The binder covered a patch of strands and adjoining loops on a bacterial mannose-6-phosphate isomerase-like protein of the cupin superfamily. On this surface, arginines and glutamates lay among glycines, small polar residues and a few hydrophobic side chains.

The target sequence was: MRHQRLRFGRGFRVLFEHRRVQAAQMVLAPGASEGGEGNRHRGADQWLYVVSGNGVAIVAGRRQRLAPGSLLLVERGEEHEIRNTGRTPLRTVNFYAPPAYTGAGKERPAGRPR

The starting binder was an antibody Fv: VH: QVQLQESGPGLVKPSETLSLTCTVSGFIDEYDFWHWVRQAPGKGLEWLGVILNGRPEFYNTPFTSRLTISVDTSKNQFSLKLSSVTAADTAVYYCAREDAFFKIHWGQGTLVTVSS VL: EIVLTQSPDFQSVTPKEKVTITCRASQSVGKHLHWYQQKPDQSPKLLIKHASTLASGIPSRFSGSGSGTDFTLTINSLEAEDAATYYCQQAEETPRTFGQGTKLEIK

Structure prediction before any mutation:
């Protein structure tokens, strides 16, 4: 069993990686965004869950409002951006299948599942 | 193609309210960020504020008591009002639209002079 | 508030030279750092977005690098038309802030 209580410090941080799944947090300040042109995971699906805050996801040209409890699947190869459109931090937990980042937060090439 | 055009009085008296309008040639998207930025003569760029998703407004700290930014989607316009102006508010005022993936469009700018 | 400090404030340069402009943030902005060019009596023009991505229509002699607090704009083989003032801007948080500007002139 592995356990971590999230403090939701600003920015992107890898949390756990086990076999075929990697957990990370992402926290955006009000008026900030993450992702953009060419931002896609060629080898991994991304599951994003909104813990708190409000925003919008732009995925493959489609816009989706985000609110607490939103669960979003960004399929591999989909270009995406997440924007914080609220007055409070947008706090998310993300799962990549398979893992997409190194422990230092650098994106891995598209590859084999682990 | 999105085009932005600032309009308003070029001269405003001290202590009065500076009022500007940015007219958008295209659709105003509720998910875009709409900025106001100014530049005093010979000085650098100063960010004034933004409307995010049509509703939460964020203002630069020195302006929180004097600045109002609003949008009128029926006219394809967003507006700036700056109250209690002084000569220090003399500047070129720009509007800007920030679309997804940081596609940003700037207006041409309009000079506003604050003078008696 | 995040303060951006550019260096140098001013530089007189010869065509064909490599030019480097730096921007240092008072706290981390990740990759949320943009570069603009502004010529006299013109609106700012986006050069580089997200620290290193070339904006649409911008010549490849422009490039950007960095993350966190330290960023660099590079002009490889300066052209006469590149005489302008250059600004960095952070979009990590509101209020969004600009650097003080770097003016480039041609010798």
């Amino acid at each position: 069993m592995r356990h971590q209580r999230l403090r939701f410090g600003r920015g992107f941080r890898v949390l756990f990686e086990h076999r075929r799944v990697q957990a990370a947090q992402m926290v955006l300040a009000p008026g900030a965004s993450e992702g953009g042109e060419g931002n896609r995971h060629r080898g991994a699906d991304q599951w994003l869950y909104v813990v708190s805050g409000n925003g919008v996801a732009i995925v493959a040209g489609r816009r989706q409002r985000l609110a607490p409890g939103s669960l979003l699947l960004v399929e591999r190869g989909e270009e995406h951006e997440i924007r914080n459109t609220g007055r409070t931090p947008l706090r998310t937990v993300n799962f990549y299948a398979p893992p997409a980042y190194t422990g230092a937060g650098k994106e891995r090439p598209a590859g084999r599942p682990r | 193609q999105v085009q932005l055009q600032e309009s308003g009085p070029g001269l405003v008296k001290p202590s009065e309210t500076l009022s500007l309008t940015c007219t958008v040639s295209g659709f105003i998207d509720e998910y875009d960020f709409w900025h106001w930025v100014r530049q005093a003569p010979g000085k650098g760029l100063e960010w004034l504020g933004v409307i995010l998703n049509g509703r939460p407004e964020f203002y630069n700290t020195p302006f929180t008591s004097r600045l109002t930014i609003s949008v009128d989607t029926s006219k394809n316009q967003f507006s700036l009002k700056l109250s209690s102006v002084t000569a220090a508010d003399t500047a070129v005022y720009y509007c800007a639209r920030e679309d997804a993936f940081f596609k940003i469009h700037w207006g041409q700018g309009t000079l506003v002079t604050v003078s008696s | 508030e995040i303060v951006l400090t550019q260096s140098p404030d001013f530089q007189s340069v010869t065509p064909k030279e490599k030019v480097t402009i730096t921007c240092r943030a008072s706290q981390s902005v990740g990759k949320h750092l943009h570069w603009y060019q502004q010529k006299p009596d013109q609106s700012p023009k986006l050069l580089i977005k997200h620290a290193s991505t070339l904006a649409s229509g911008i010549p490849s002699r422009f490039s950007g690098s960095g993350s966190g607090t330290d960023f660099t704009l590079t002009i490889n083989s300066l052209e006469a038309e590149d005489a302008a003032t250059y600004y960095c801007q952070q979009a990590e948080e509101t209020p969004r802030t600009f650097g003080q500007g770097t003016k480039l002139e041609i010798k």

All structures and binding outcomes described here were computed by a predictive model, and none was measured experimentally. Residues are numbered sequentially along each chain, not by an antibody scheme. Binder residues are marked VH or VL, and unmarked residues belong to the target. Each trial was built on the best design so far, called the baseline, and compared with it.

Trial 1 introduced VH D99A in CDR-H3, and the modelled interaction got stronger. The aspartate had formed a salt bridge with Arg63, whereas the alanine only grazed Arg83. Meanwhile, VH Glu30 gained a salt bridge with Arg65, and VH Tyr31 settled against the same arginine. These gains in CDR-H1 may have outweighed the lost charge pair. The mutation was carried forward.

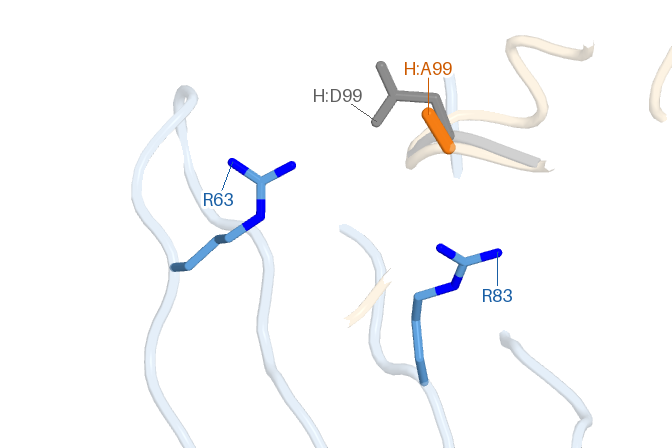
VH D99A is shown with the old side chain in gray, the new one in orange, and target Arg63 and Arg83 in blue. Each close-up shows one of several predicted models, with close polar atoms joined by dashes; the text follows the consensus of the predictions, so the two can differ.

Trial 2 combined VH F33W in CDR-H1 with VL Q27D in CDR-L1, and predicted binding stayed about the same. Tryptophan kept the phenylalanine's packing against Gly31 and Arg83 and extended it to Ala32. The aspartate formed a salt bridge with Arg10, which the glutamine had scarcely reached. The added contacts brought no net benefit, and the baseline stood.

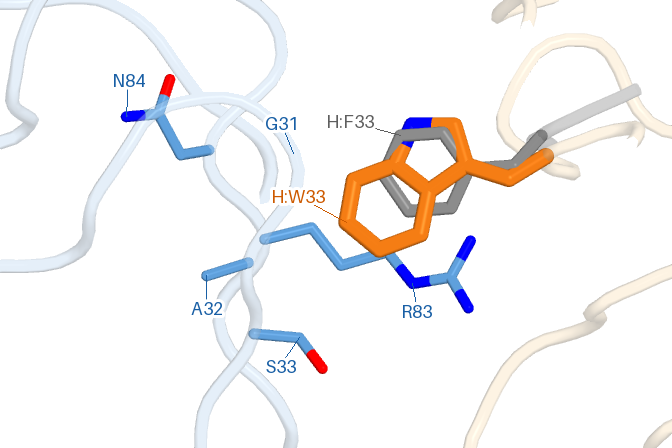
VH F33W is shown with target Gly31, Ala32 and Arg83.

In trial 3, VH F58S in CDR-H2 and VH A100W in CDR-H3 were together predicted to be harmless, though no improvement. Serine gave up the ring's contacts with Pro30 and Arg87, while tryptophan reached beyond the alanine's partner, Ile58, to Val56, Glu81 and Arg83. Among other shifts, VH Glu57 lost its salt bridge with Arg87. Gains and losses may have cancelled, and neither mutation was kept.

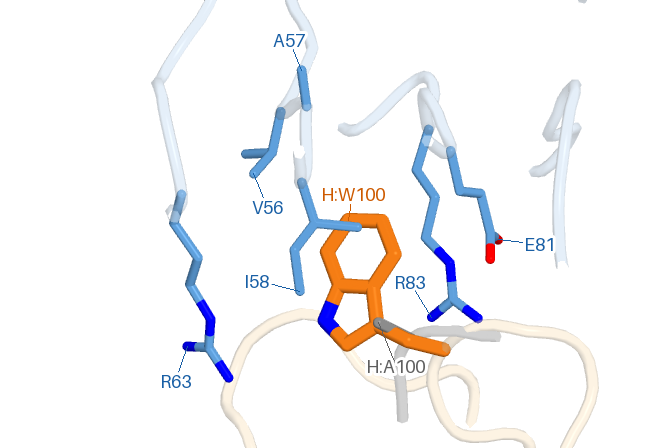
VH A100W appears among target Val56, Ile58, Glu81 and Arg83.

Trial 4 made VL R96N in CDR-L3, which was predicted to impair binding. The arginine had donated a hydrogen bond to the backbone of Gly31, but asparagine found no lasting contact, probably because it was too short to span the gap. The arginine stayed.

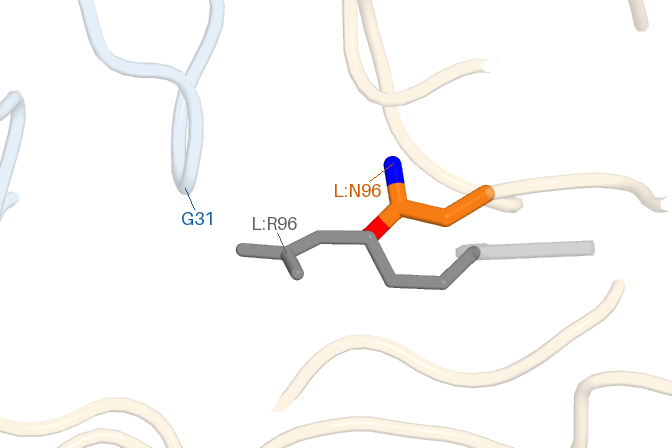
VL R96N is shown with target Gly31.

With VH E98Q in CDR-H3, trial 5 was inferior by the score. The glutamate had held Arg83 through a salt bridge and a backbone hydrogen bond. Glutamine merely brushed Ser33 and Arg83, and VH Tyr31 lost its packing against Arg65. Since glutamine is nearly the same size as glutamate, the missing charge was the likely cause. The mutation was dropped.

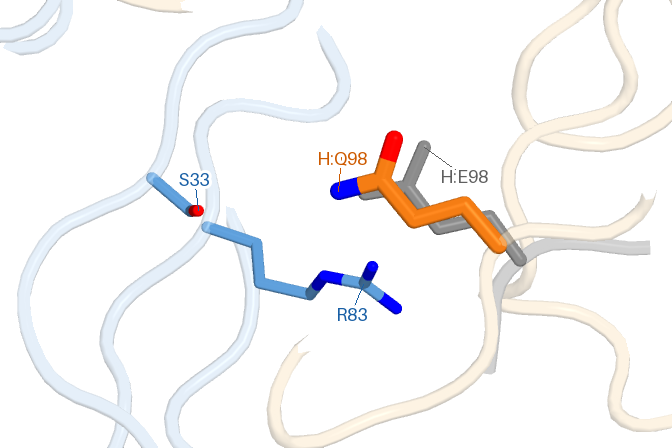
VH E98Q appears with target Ser33 and Arg83.

Trial 6 paired VH Y31D in CDR-H1 with VH P56I in CDR-H2 and was predicted to improve binding. The tyrosine had lain against Val56, Arg63 and Arg65, hydrogen bonding to the last. Aspartate formed salt bridges with both arginines while preserving the Val56 contact and a backbone hydrogen bond to Arg83. Isoleucine kept the proline's contacts with Gly86 and Arg87, but not Thr85.

Salt bridges from VH Glu30 to Arg65 and from VH Glu57 to Arg87 disappeared. A carboxylate between neighbouring arginines plausibly made up for them, although the trial could not separate the two mutations. Both entered the baseline.

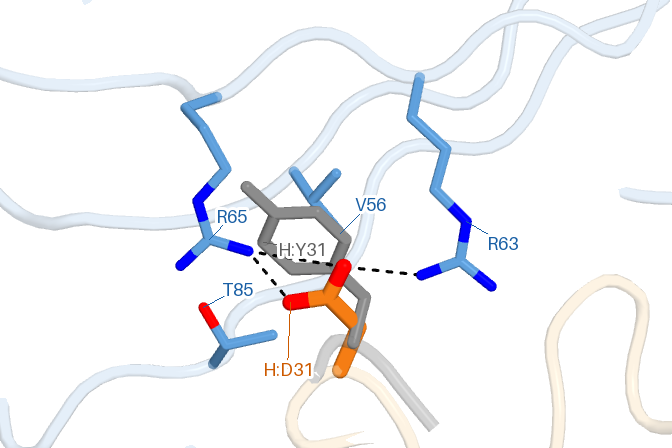
VH Y31D is shown with target Val56, Arg63 and Arg65.

Trial 7 brought together VH F33S and VH F101Y, and the modelled interaction got much weaker. VH Phe33 had rested on Gly31, Arg83 and Thr85, and VH Phe101 in CDR-H3 had nestled among Gly36, Glu37, Ile58, Glu79, His80 and Glu81. The variant could not be placed reliably on the target, so its contacts were unknown. Removing one ring, adding a hydroxyl to the other, or both could have been responsible. The pair was discarded.

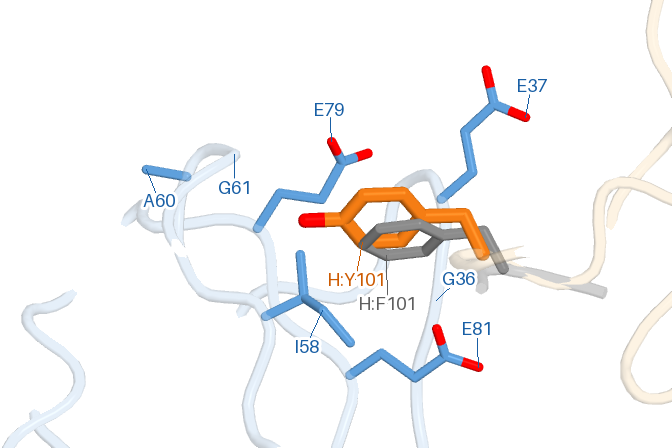
VH F101Y is drawn with target Gly36, Glu37, Ile58, Glu79 and Glu81.

Trial 8 tested VH F58I with VL H50T in CDR-L2 and came out about level by the score. Isoleucine retained the packing against Pro30 but not Arg87, and threonine lost the histidine's faint contact with Gly35. As in trial 3, the ring of VH Phe58 appeared dispensable. The baseline was unchanged.

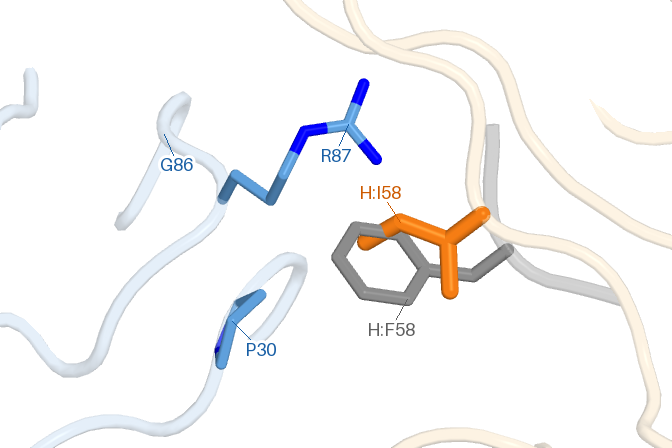
VH F58I appears with target Pro30, Gly86 and Arg87.

In trial 9, the CDR-H2 mutations VH L52S and VH I56N were predicted to be very harmful. The leucine had covered Pro30, Gly31 and Thr85, and the isoleucine Gly86 and Arg87. Both replacements hydrogen bonded to the Thr85 backbone, asparagine also bonded to Arg87, and their neighbours gained polar contacts, but their own packing shrank to Thr85 and Arg87. Polar groups must shed water to bond at an interface, so the new bonds may have been poor compensation for the lost hydrophobic cover. Neither mutation was retained.

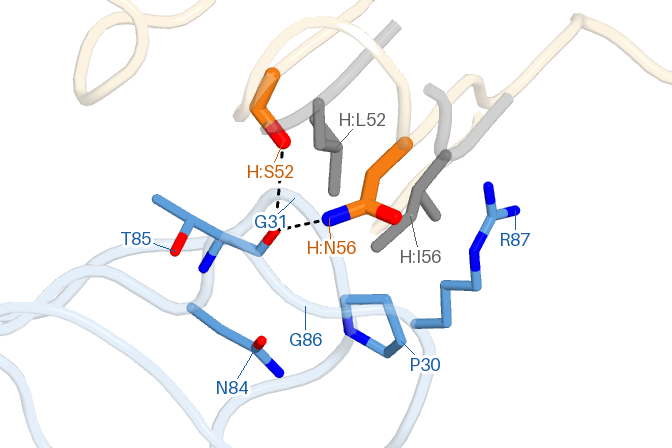
VH L52S and VH I56N are shown with target Pro30, Gly31, Thr85, Gly86 and Arg87.

Trial 10 altered the framework with VL K49H, leaving predicted binding essentially unchanged. The lysine's salt bridge with Glu37 vanished, and histidine only skimmed Gly35. However, VH Lys103 took over the pairing with Glu37, which may have cushioned the loss. The baseline kept its lysine.

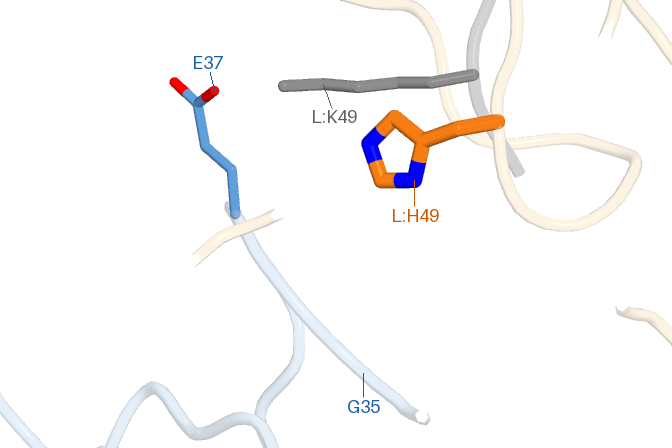
VL K49H is drawn with target Gly35 and Glu37.

Trial 11 joined VH R55G in CDR-H2 to VL T53I in CDR-L2, and the modelled interaction weakened. Glycine lost the arginine's marginal contact with Arg87, while isoleucine, like threonine, hardly met Glu37. These contacts did not explain the result. Both mutations were set aside.

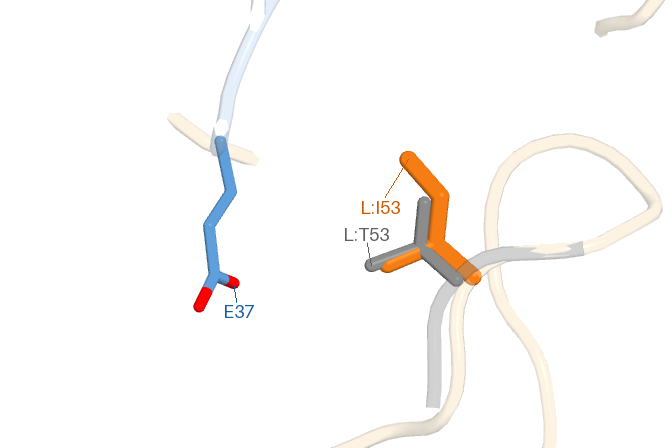
VL T53I is shown with target Glu37.

VL T94L in CDR-L3, the mutation of trial 12, was predicted to be helpful. Threonine had made only glancing contact with Pro30, whereas leucine packed against Pro30 and Gly31. A proline ring beside a glycine offers a surface that a larger nonpolar side chain can cover, which probably contributed. Elsewhere, VH Asp32 gained a salt bridge with Arg83, VH Ala99 lost a backbone hydrogen bond to it, and VH Leu52 drew away from Gly31. This variant became the baseline.

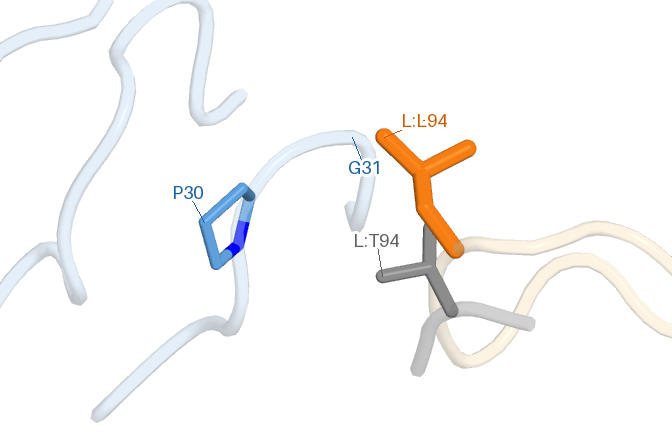
VL T94L appears with target Pro30 and Gly31.

Trial 13 combined VH G54L in CDR-H2 with VL A91S in CDR-L3 and was superior by the score. VH position 54 had no persistent target contact before or after, and serine, like alanine, lay just within reach of Gly31 and Ala32. The visible gain was at VH Glu30, which packed against Arg65 and recovered its salt bridge. The effect may therefore have been indirect, and neither mutation could be credited alone. Both were carried forward.

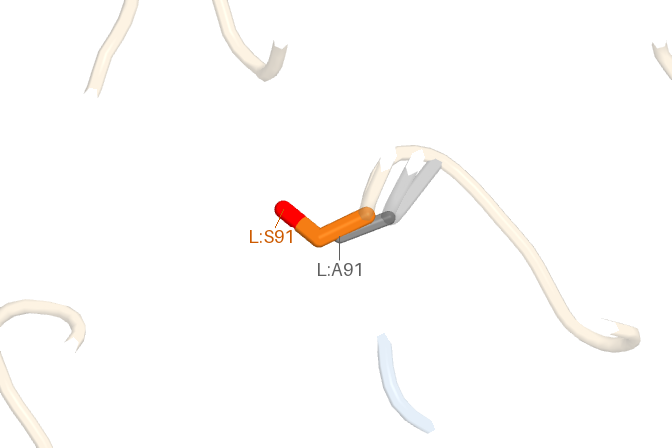
VL A91S is shown with no target residue close enough to be drawn.

In trial 14, VH I56Y was predicted to be neutral. Tyrosine lay against Gly86 and Arg87 just as isoleucine had, and VH Leu52 picked up a contact with Pro30. The larger ring apparently offered this loop little more, so the isoleucine remained.

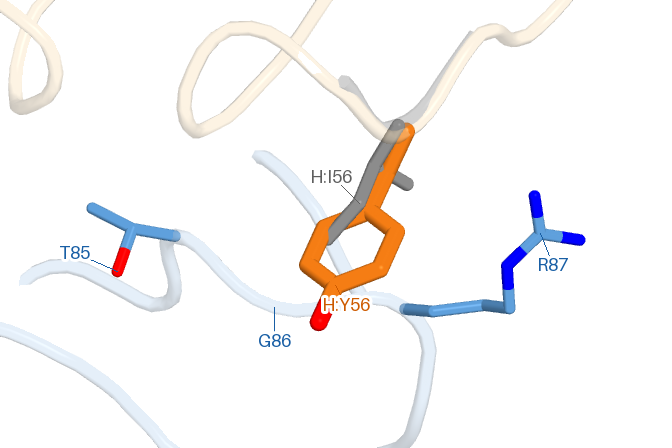
VH I56Y is drawn with target Thr85, Gly86 and Arg87.

Trial 15 introduced VL R96S, which was predicted to be harmful. Serine lost the hydrogen bond to the Gly31 backbone and made no stable contact in its place, and VL Leu94 also slipped off Gly31. Together with trial 4, this suggested that a short polar side chain could not match the arginine's reach. The baseline stood.

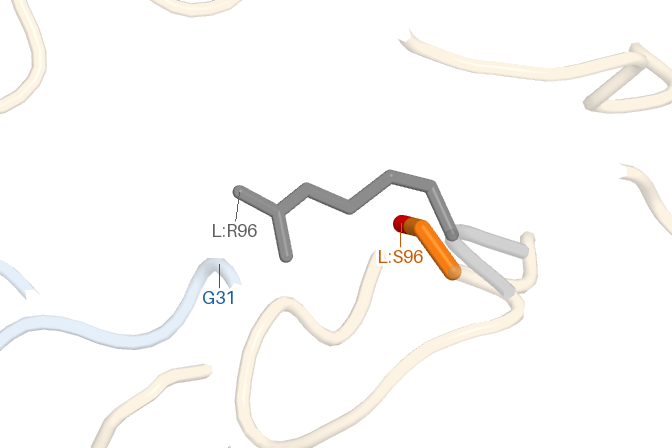
VL R96S appears with target Gly31.

Trial 16 made VH F101L, and the modelled interaction was about as strong as before. Leucine kept the packing against Gly36 and Glu37 and the backbone hydrogen bond to Glu81, but no longer packed against Ile58 or the stretch from Glu79 to Glu81. The ring's broad coverage thus seemed to matter less than its appearance suggested. The mutation was not adopted.

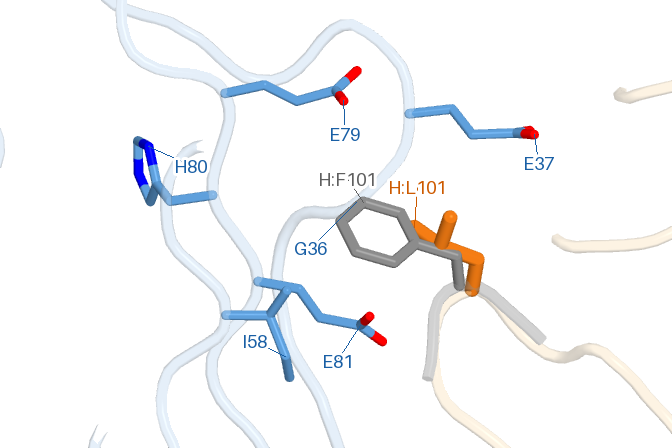
VH F101L is shown with target Gly36, Glu37, Ile58, Glu79, His80 and Glu81.

The best design overall came from trial 13 and carried VH Y31D, G54L, P56I and D99A together with VL A91S and T94L. It was far superior to the starting design by the score, and its interface was predicted with confidence.

Its sequence was: VH: QVQLQESGPGLVKPSETLSLTCTVSGFIDEDDFWHWVRQAPGKGLEWLGVILNLRIEFYNTPFTSRLTISVDTSKNQFSLKLSSVTAADTAVYYCAREAAFFKIHWGQGTLVTVSS VL: EIVLTQSPDFQSVTPKEKVTITCRASQSVGKHLHWYQQKPDQSPKLLIKHASTLASGIPSRFSGSGSGTDFTLTINSLEAEDAATYYCQQSEELPRTFGQGTKLEIK

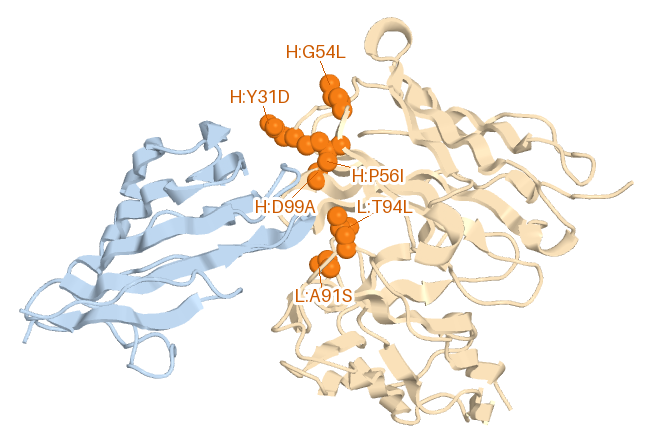
The final complex is shown with the target in pale blue, the binder in pale orange, and side chains that differ from the start as orange spheres.

The predictions favored a binder that met this target's arginines with well-placed acids: VH Asp29, Glu30 and Asp31 facing Arg63 and Arg65, and VH Asp32 and Glu98 facing Arg83. Placement seemed to count for more than total charge, since removing the acid was favorable at VH position 99 and unfavorable at VH position 98. Over Pro30, Gly31 and the loop from Thr85 to Arg87, they favored nonpolar cover from VH Phe33, VH Leu52, VH Ile56 and VL Leu94, with the long VL Arg96 reaching the Gly31 backbone. VH positions 56 and 101 accepted either an aliphatic or an aromatic residue, and VH Phe58 and VL Lys49 were replaceable.

The changes to avoid, by these predictions, were shortening VL Arg96, neutralizing VH Glu98, and making VH positions 52 and 56 small and polar together. VH F33S with VH F101Y, and VH R55G with VL T53I, were also disfavored as pairs. Extra bulk or extra hydrogen bonds did not by themselves ensure stronger predicted binding.